# Side-chain variants of a minibinder against a PTS EIIB domain

A binder for this site on the PTS EIIB type-2 domain-containing protein from Bacillota faces a mixed chemical problem. Exposed nonpolar side chains lie close to charged residues and open loop backbone, and covering the former risks stripping water from the latter. All structures and binding effects described here are computed rather than measured.

Target sequence: MAIKKIMAACGSGIGSSLIIRMNVEKTLKAMGRDDIEVFHSTTSDAQKGAADAFVVGKDLEDFVDGLDNVITLDNIVSKQEIETKLKELFDRIGEHYEEN

Starting minibinder, 83 residues: SNEKDLEDLRDLAKNFIYVRETGGASRRTMRQIVDGLLKYIDNDKLIDEAMAELFAKESEAEQKRKARDLKKNVKAELKKLNQ

Folding the sequences together gives this model.
């Protein structure tokens, strides 16, 4: 399964999801995958088919229950956590990335 | 690794300023940003470098003011979070 679009979602609109989006974009660029589109939205928009993967803060995990390729973050400003969890997902589904 | 710390600080500062200006972040998100910034709060050189990059189109005087404001505002937010 190819990852082409990732949704960064939060419960209150643009605040936390924009932060998640920015950090995921930077991490993907460092992984050689700036070809993947990242966009921000609310958890109400987090539905099957809206994106290939979903990234949310752990406090919102119930809103993305049942979706495929979900990443929950304990700390949305931790680029290390984001990198670790993106690599774990990509390894699990066979997506390629660069080790930089 | 000073380059990695500079990038981390610049991004945290950008996030901090953004959420304070918009009011759009939860208390949990603000705590995470503040905790990240506390790693660097006593590193005046790194803070000055981060503000110079983040506000490169502004004067040096304005960049220095942003650096002072960042430190003051992080401490203010930390006090709010601890109540």
């Amino acid at each position: 399964m190819a990852i082409k679009k990732i949704m960064a979602a939060c419960g209150s609109g643009i605040g936390s999801s924009l932060i998640i989006r920015m950090n995921v974009e930077k991490t993907l660029k460092a992984m050689g995958r700036d070809d993947i589109e990242v966009f921000h939205s609310t958890t109400s928009d987090a539905q099957k088919g809206a994106a290939d993967a979903f990234v949310v803060g752990k406090d919102l995990e119930d809103f993305v229950d049942g979706l495929d390729n979900v990443i929950t973050l304990d700390n949305i400003v931790s680029k290390q956590e984001i990198e670790t969890k993106l690599k774990e997902l990509f390894d699990r589904i066979g997506e390629h990335y660069e080790e930089n | 690794s000073n380059e990695k710390d500079l990038e981390d600080l610049r991004d945290l500062a950008k996030n901090f300023i953004y959420v304070r200006e918009t009011g759009g972040a939860s208390r949990r998100t603000m705590r995470q940003i503040v905790d990240g910034l506390l790693k660097y709060i006593d590193n005046d050189k790194l803070i000055d470098e981060a503000m110079a990059e983040l506000f490169a189109k502004e004067s040096e005087a304005e960049q220095k003011r942003k650096a002072r404001d960042l430190k003051k505002n992080v401490k203010a937010e930390l006090k709010k979070l601890n109540q």

Each variant is made from, and compared with, the best design so far, called the reference. Mutations always belong to the binder.

## The first helix and the charged rim

The K14E variant is predicted to be neutral and is not retained. Binder Lys14, on the first helix, rests against target Met22. Glutamate keeps that contact and adds a salt bridge to target Lys26, while binder Val19 meets target Ile19, yet these additions bring no evident advantage.

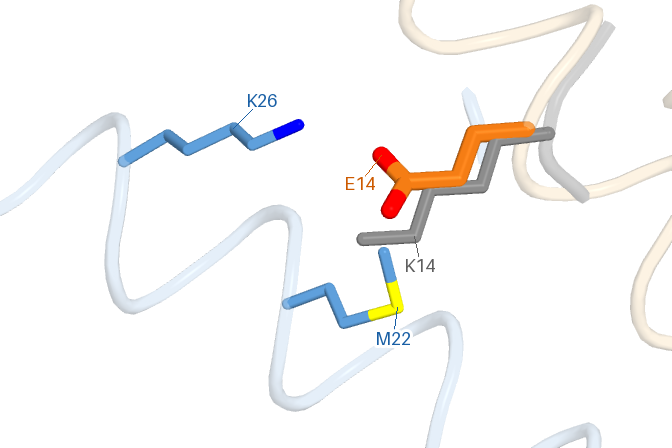
K14E beside target Met22 and Lys26, with the old side chain gray, the new one orange and target residues blue. In every panel, a dashed line is a polar contact in that particular model; the description keeps to bonds found in a majority of the models.

With D11Q+K14W, modelled binding comes out weaker than for the reference. Binder Asp11 forms salt bridges with target Lys26 and Lys79, which neutral glutamine cannot do, and tryptophan adds bulk at the position facing target Met22. The variant has no reliable placement on the target, and either mutation could be responsible.

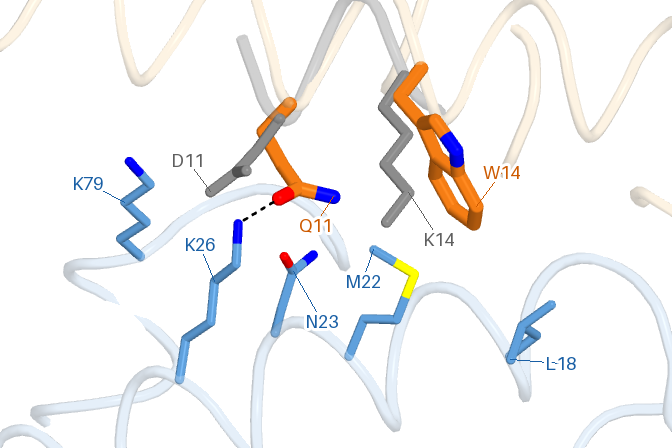
D11Q+K14W with target Leu18, Met22, Asn23, Lys26 and Lys79.

What D11Q+R28E produces is weaker predicted binding. Binder Arg28, on the second helix, pairs with target Asp59 and hydrogen-bonds to the backbone of target Asp74. Glutamate would set one acid against another, but the bound arrangement is uncertain and its effect cannot be separated from the loss of binder Asp11.

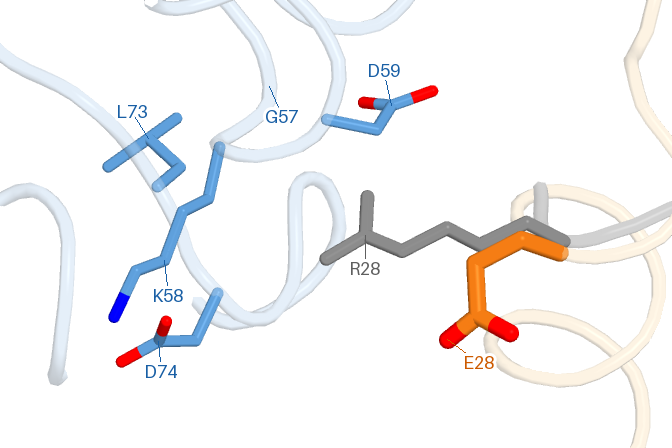
R28E laid onto the reference pose, near target Lys58, Asp59 and Asp74.

For E7N, the computed verdict is detrimental. Binder Glu7, early in the first helix, only grazes target Lys26 and Lys79, and the variant adopts no dependable pose. Such light contact explains little, although the acid may attract the lysines over a distance.

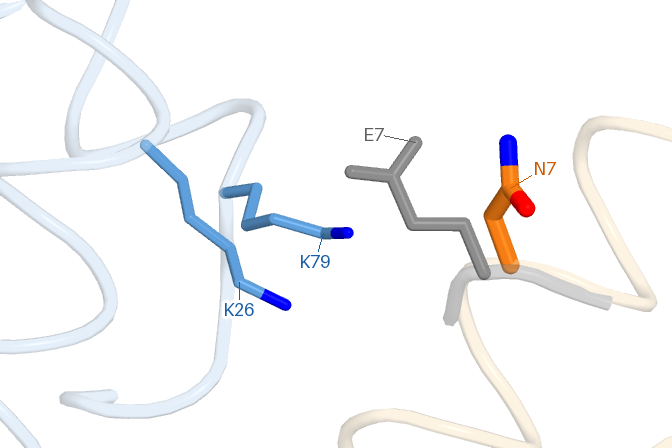
E7N near target Lys26 and Lys79.

## The target helix and its flanking residues

With K4A+N15L, predicted binding falls below that of the reference. Binder Lys4 has no lasting target contact, whereas binder Asn15 lies against target Ile19. Leucine might seem a natural partner for isoleucine, but it also removes an amide that can hydrogen-bond. No trustworthy pose emerges, and neither mutation is isolated.

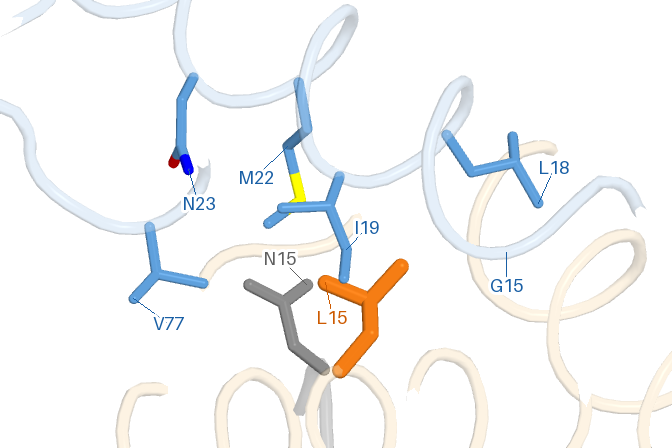
N15L among target Leu18, Ile19, Met22, Asn23 and Val77.

R28Y produces weaker binding in the model. Tyrosine cannot reproduce the arginine's salt bridge to target Asp59 and may also miss the backbone of target Asp74. The new contacts are unresolved, but this single mutation suggests that the charge and reach of binder Arg28 matter.

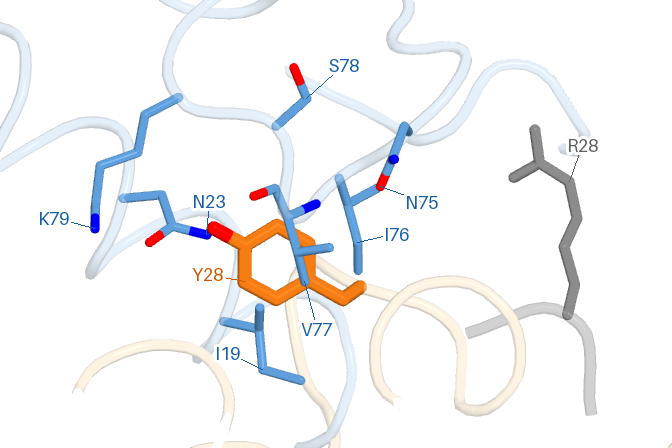
R28Y laid onto the reference pose, with target Ile19, Asn23 and Asn75 through Lys79.

The Y18Q+Q32S variant is computed to be detrimental. Binder Tyr18 leans on target Leu18, while binder Gln32 lies along target Asn75 and hydrogen-bonds to the backbone of target Asp74 and Ile76. Glutamine offers less nonpolar surface than tyrosine, and serine is probably too short for those bonds. Without a settled pose, both explanations remain open.

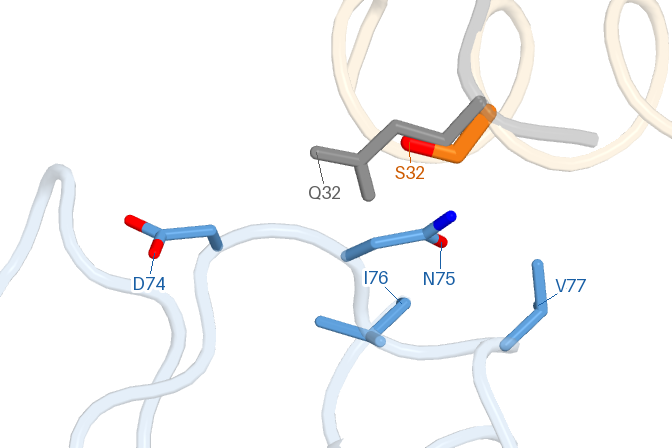
Q32S beside target Asp74, Asn75, Ile76 and Val77.

With N15L+Y18W, binding is expected to be weaker than for the reference. The original side chains touch target Ile19 and Leu18, respectively, and their replacements cannot be located with confidence. Adding nonpolar bulk opposite this patch is apparently not enough, perhaps because shape also counts.

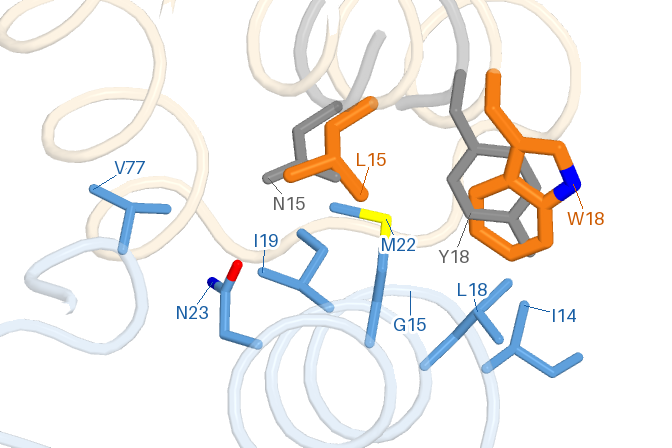
N15L+Y18W with target residues including Leu18, Ile19, Met22 and Asn23.

What E7Q produces is a drop in predicted binding. Glutamine nearly matches glutamate in size but presents no charge to target Lys26 and Lys79. Although the complex is poorly defined, the result points to lost charge, more than lost length, as the fault in E7N.

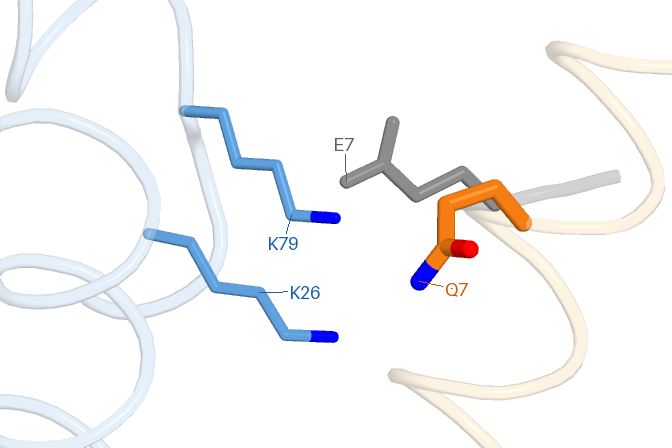
E7Q near target Lys26 and Lys79.

The modelled verdict on E7K is detrimental. It would bring a positive charge toward the same target lysines, and again no clear binding mode appears. All three replacements of binder Glu7 remove the acid, consistent with an electrostatic role.

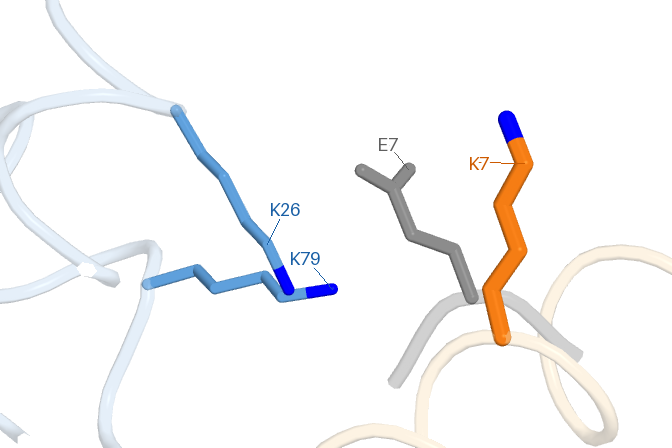
E7K near target Lys26 and Lys79.

## The nonpolar patch and the binder's connecting loop

With Y18L+T22V, predicted binding comes out far stronger, and this variant becomes the reference. Where tyrosine contacted target Leu18, the new leucine reaches both that residue and target Met22. Binder Thr22 had no steady partner, and valine lightly brushes target Ile14, Gly15 and Leu18.

Elsewhere, binder Asn15 gains a hydrogen bond to target Asn23, binder Ala25 settles on target Gly15, and the backbone of binder Ser26 bonds to target Ser16. Compact aliphatic side chains may let the helix and loop seat more closely, though the credit belongs to the pair.

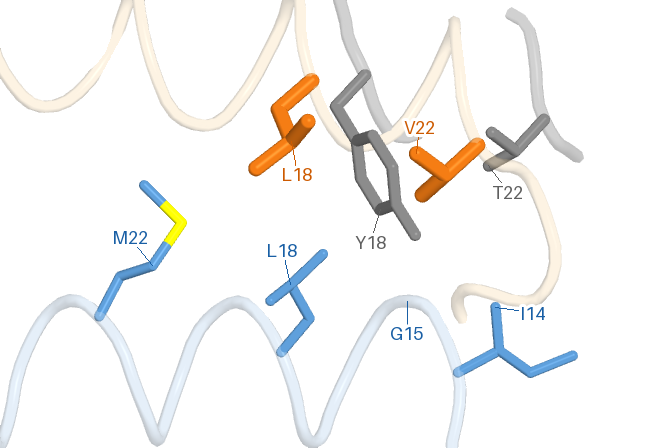
Y18L+T22V facing target Ile14, Gly15, Leu18 and Met22.

What K14E+V19A produces is tighter computed binding, and both mutations are carried forward. Binder Glu14 keeps the contact with target Met22 and bridges to target Lys26. That lysine loses its salt bridge with binder Glu7 but is no longer close to the like charge of binder Arg10. Binder Val19 sat on target Gly15, whereas alanine meets target Ile19, as binder Ile33 now does too.

Because K14E alone was neutral in the starting design, the gain may reflect the smaller residue at position 19, the changed background, or the two mutations together.

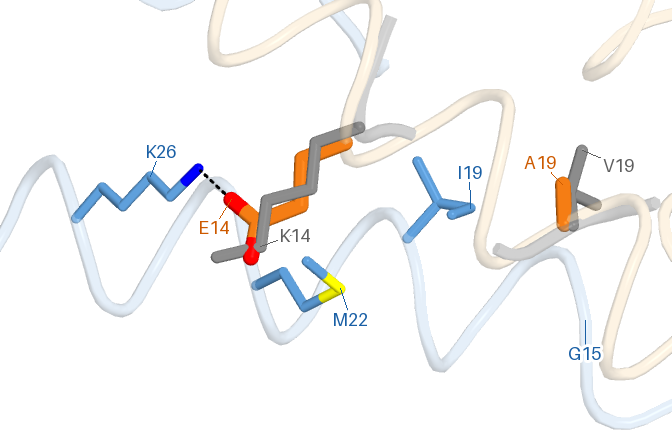
K14E+V19A with target Gly15, Ile19, Met22 and Lys26.

The L12P+A19K variant is predicted to be strongly detrimental. Binder Leu12 and Ala19 cover target Val77 and Ile19, respectively. Proline is likely to disrupt the first helix, and lysine would press a long, charged side chain against a nonpolar one. No credible pose is available to distinguish these effects.

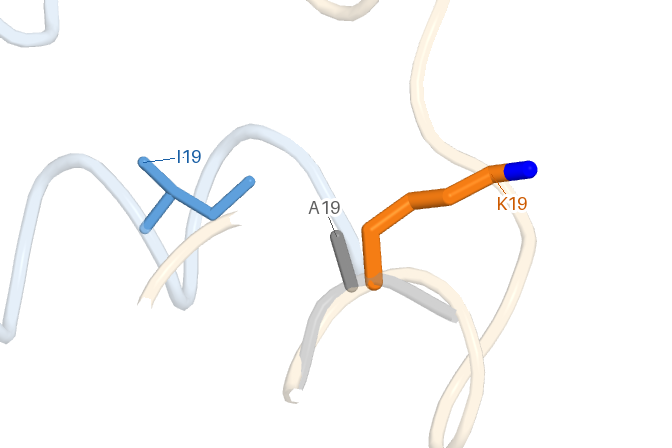
A19K beside target Ile19.

With L12F+A25K, modelled binding comes out far weaker than for the reference. Phenylalanine only skims target Val77, which leucine covered. In the binder loop, lysine trades alanine's fit on target Gly15 for glancing contact with target Ser16 and Ile19. Binder Asn15 moves from target Ile19 to Met22 and Val77, and binder Asp11 and Ala19 lose packing, suggesting that one or both larger residues displace the helix.

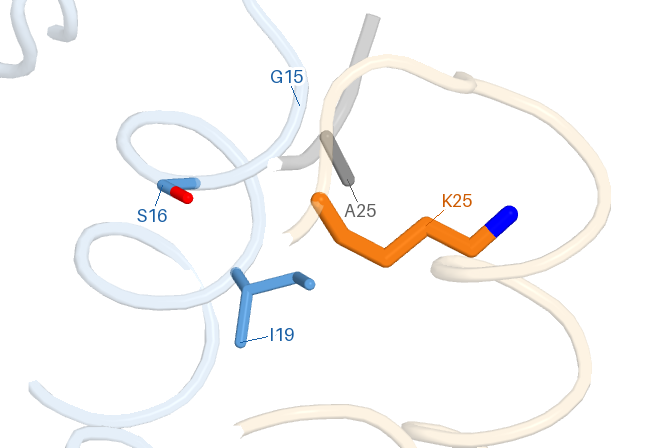
A25K near target Gly15, Ser16 and Ile19.

G23E produces weaker predicted binding. Binder Gly23, in the loop, scarcely reaches target Gly15, and glutamate makes only marginal contact with target Ile14 and Gly15. Target Ile19 gains binder Leu18 as a partner but loses binder Ala19 and Ile33. Glycine may permit a turn that keeps both helices in position.

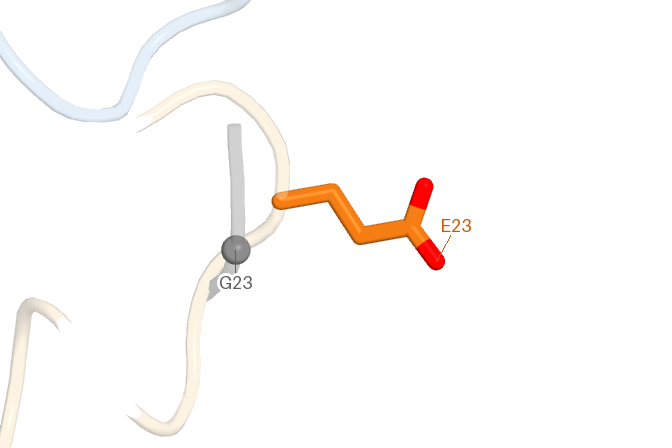
G23E, with no target residue close enough to be drawn.

## The helical bundle and its contact face

For Q32W, the computed verdict is strongly detrimental. Tryptophan lies against target Asp74 and Asn75 but gives up glutamine's hydrogen bonds to the backbone of target Asp74 and Ile76. Despite some new contacts elsewhere, binder Asp11, Leu12 and Asn15 lose packing on target Lys26, Val77 and Ile19, respectively. This target loop appears to need an amide that both donates and accepts hydrogen bonds.

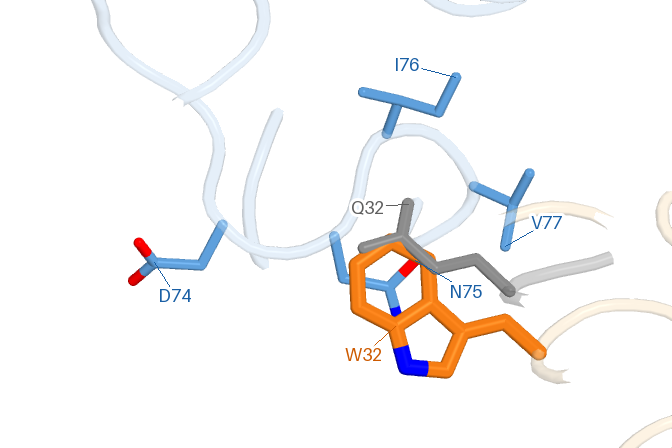
Q32W against target Asp74, Asn75, Ile76 and Val77.

With I47V+K72R, predicted binding comes out about equal, and the reference stands. These conservative mutations lie on the binder's third and fourth helices, and neither position engages the target consistently before or after the change.

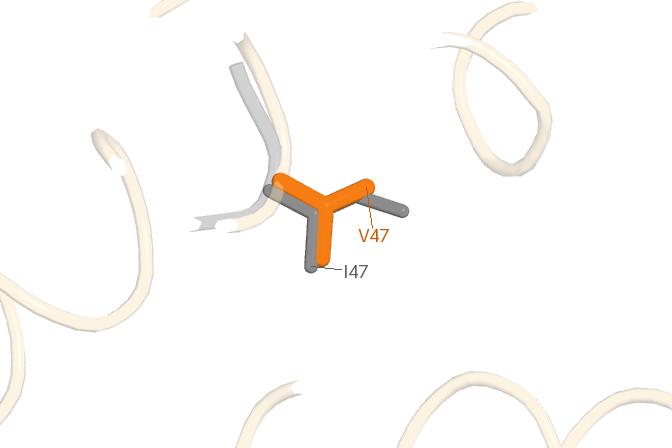
I47V, with no target residue close enough to be drawn.

What L18V produces is tighter modelled binding, making it the new reference. Valine preserves leucine's contacts with target Leu18 and Met22 and adds target Ile19. Its short, branched side chain plausibly nests among all three, in keeping with the earlier gain when tyrosine gave way to leucine alongside T22V.

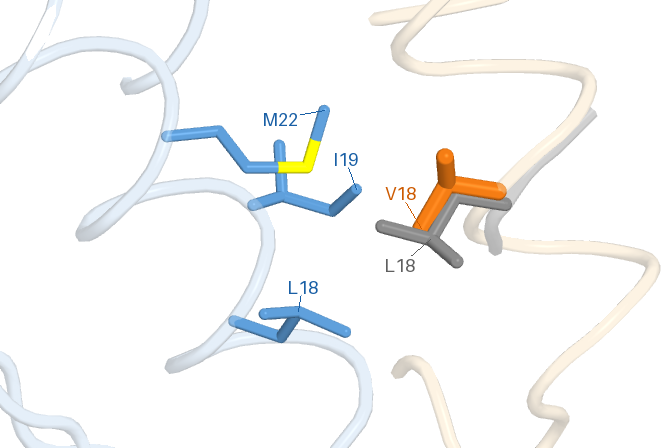
L18V among target Leu18, Ile19 and Met22.

## The assembled interface

The best design of the series carries K14E+Y18V+V19A+T22V relative to the start. It is predicted to bind far better than the starting design, and its interface is modelled with confidence.

Final sequence: SNEKDLEDLRDLAENFIVAREVGGASRRTMRQIVDGLLKYIDNDKLIDEAMAELFAKESEAEQKRKARDLKKNVKAELKKLNQ

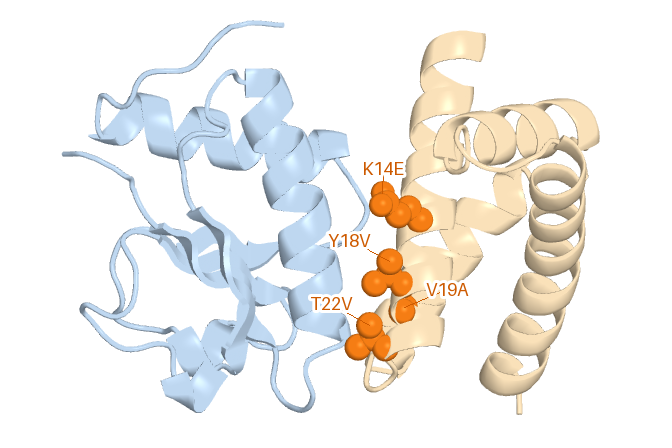
The whole final complex, with the target pale blue, the binder pale orange and side chains that differ from the start as orange spheres.

The predictions favor compact nonpolar side chains over target Leu18, Ile19 and Met22. Binder Val18 is the best-supported choice, accompanied by Ala19, Val22 and Ile33, while binder Leu12 covers target Val77. Beside this patch, they favor acids facing target Lys26 and Lys79. The evidence is direct for binder Glu7, comes from paired mutations for Asp11, and is equivocal for Glu14.

Polar contacts complete the modelled interface. Binder Arg28 supplies a positive charge for target Asp59, and binder Gln32 offers an amide to the backbone of target Asp74 and Ile76. Binder Asn15 bonds to target Asn23, and binder Ser26 and Thr29 to target Ser16.

The predictions argue against removing the charge at binder positions 7 or 28, placing an aromatic ring at 28 or 32, or exchanging loop Gly23 for an acid. Less directly, they also disfavor proline or phenylalanine at binder position 12, large rings at 18, and lysine at 19 or 25, where small residues appear to let the two surfaces meet.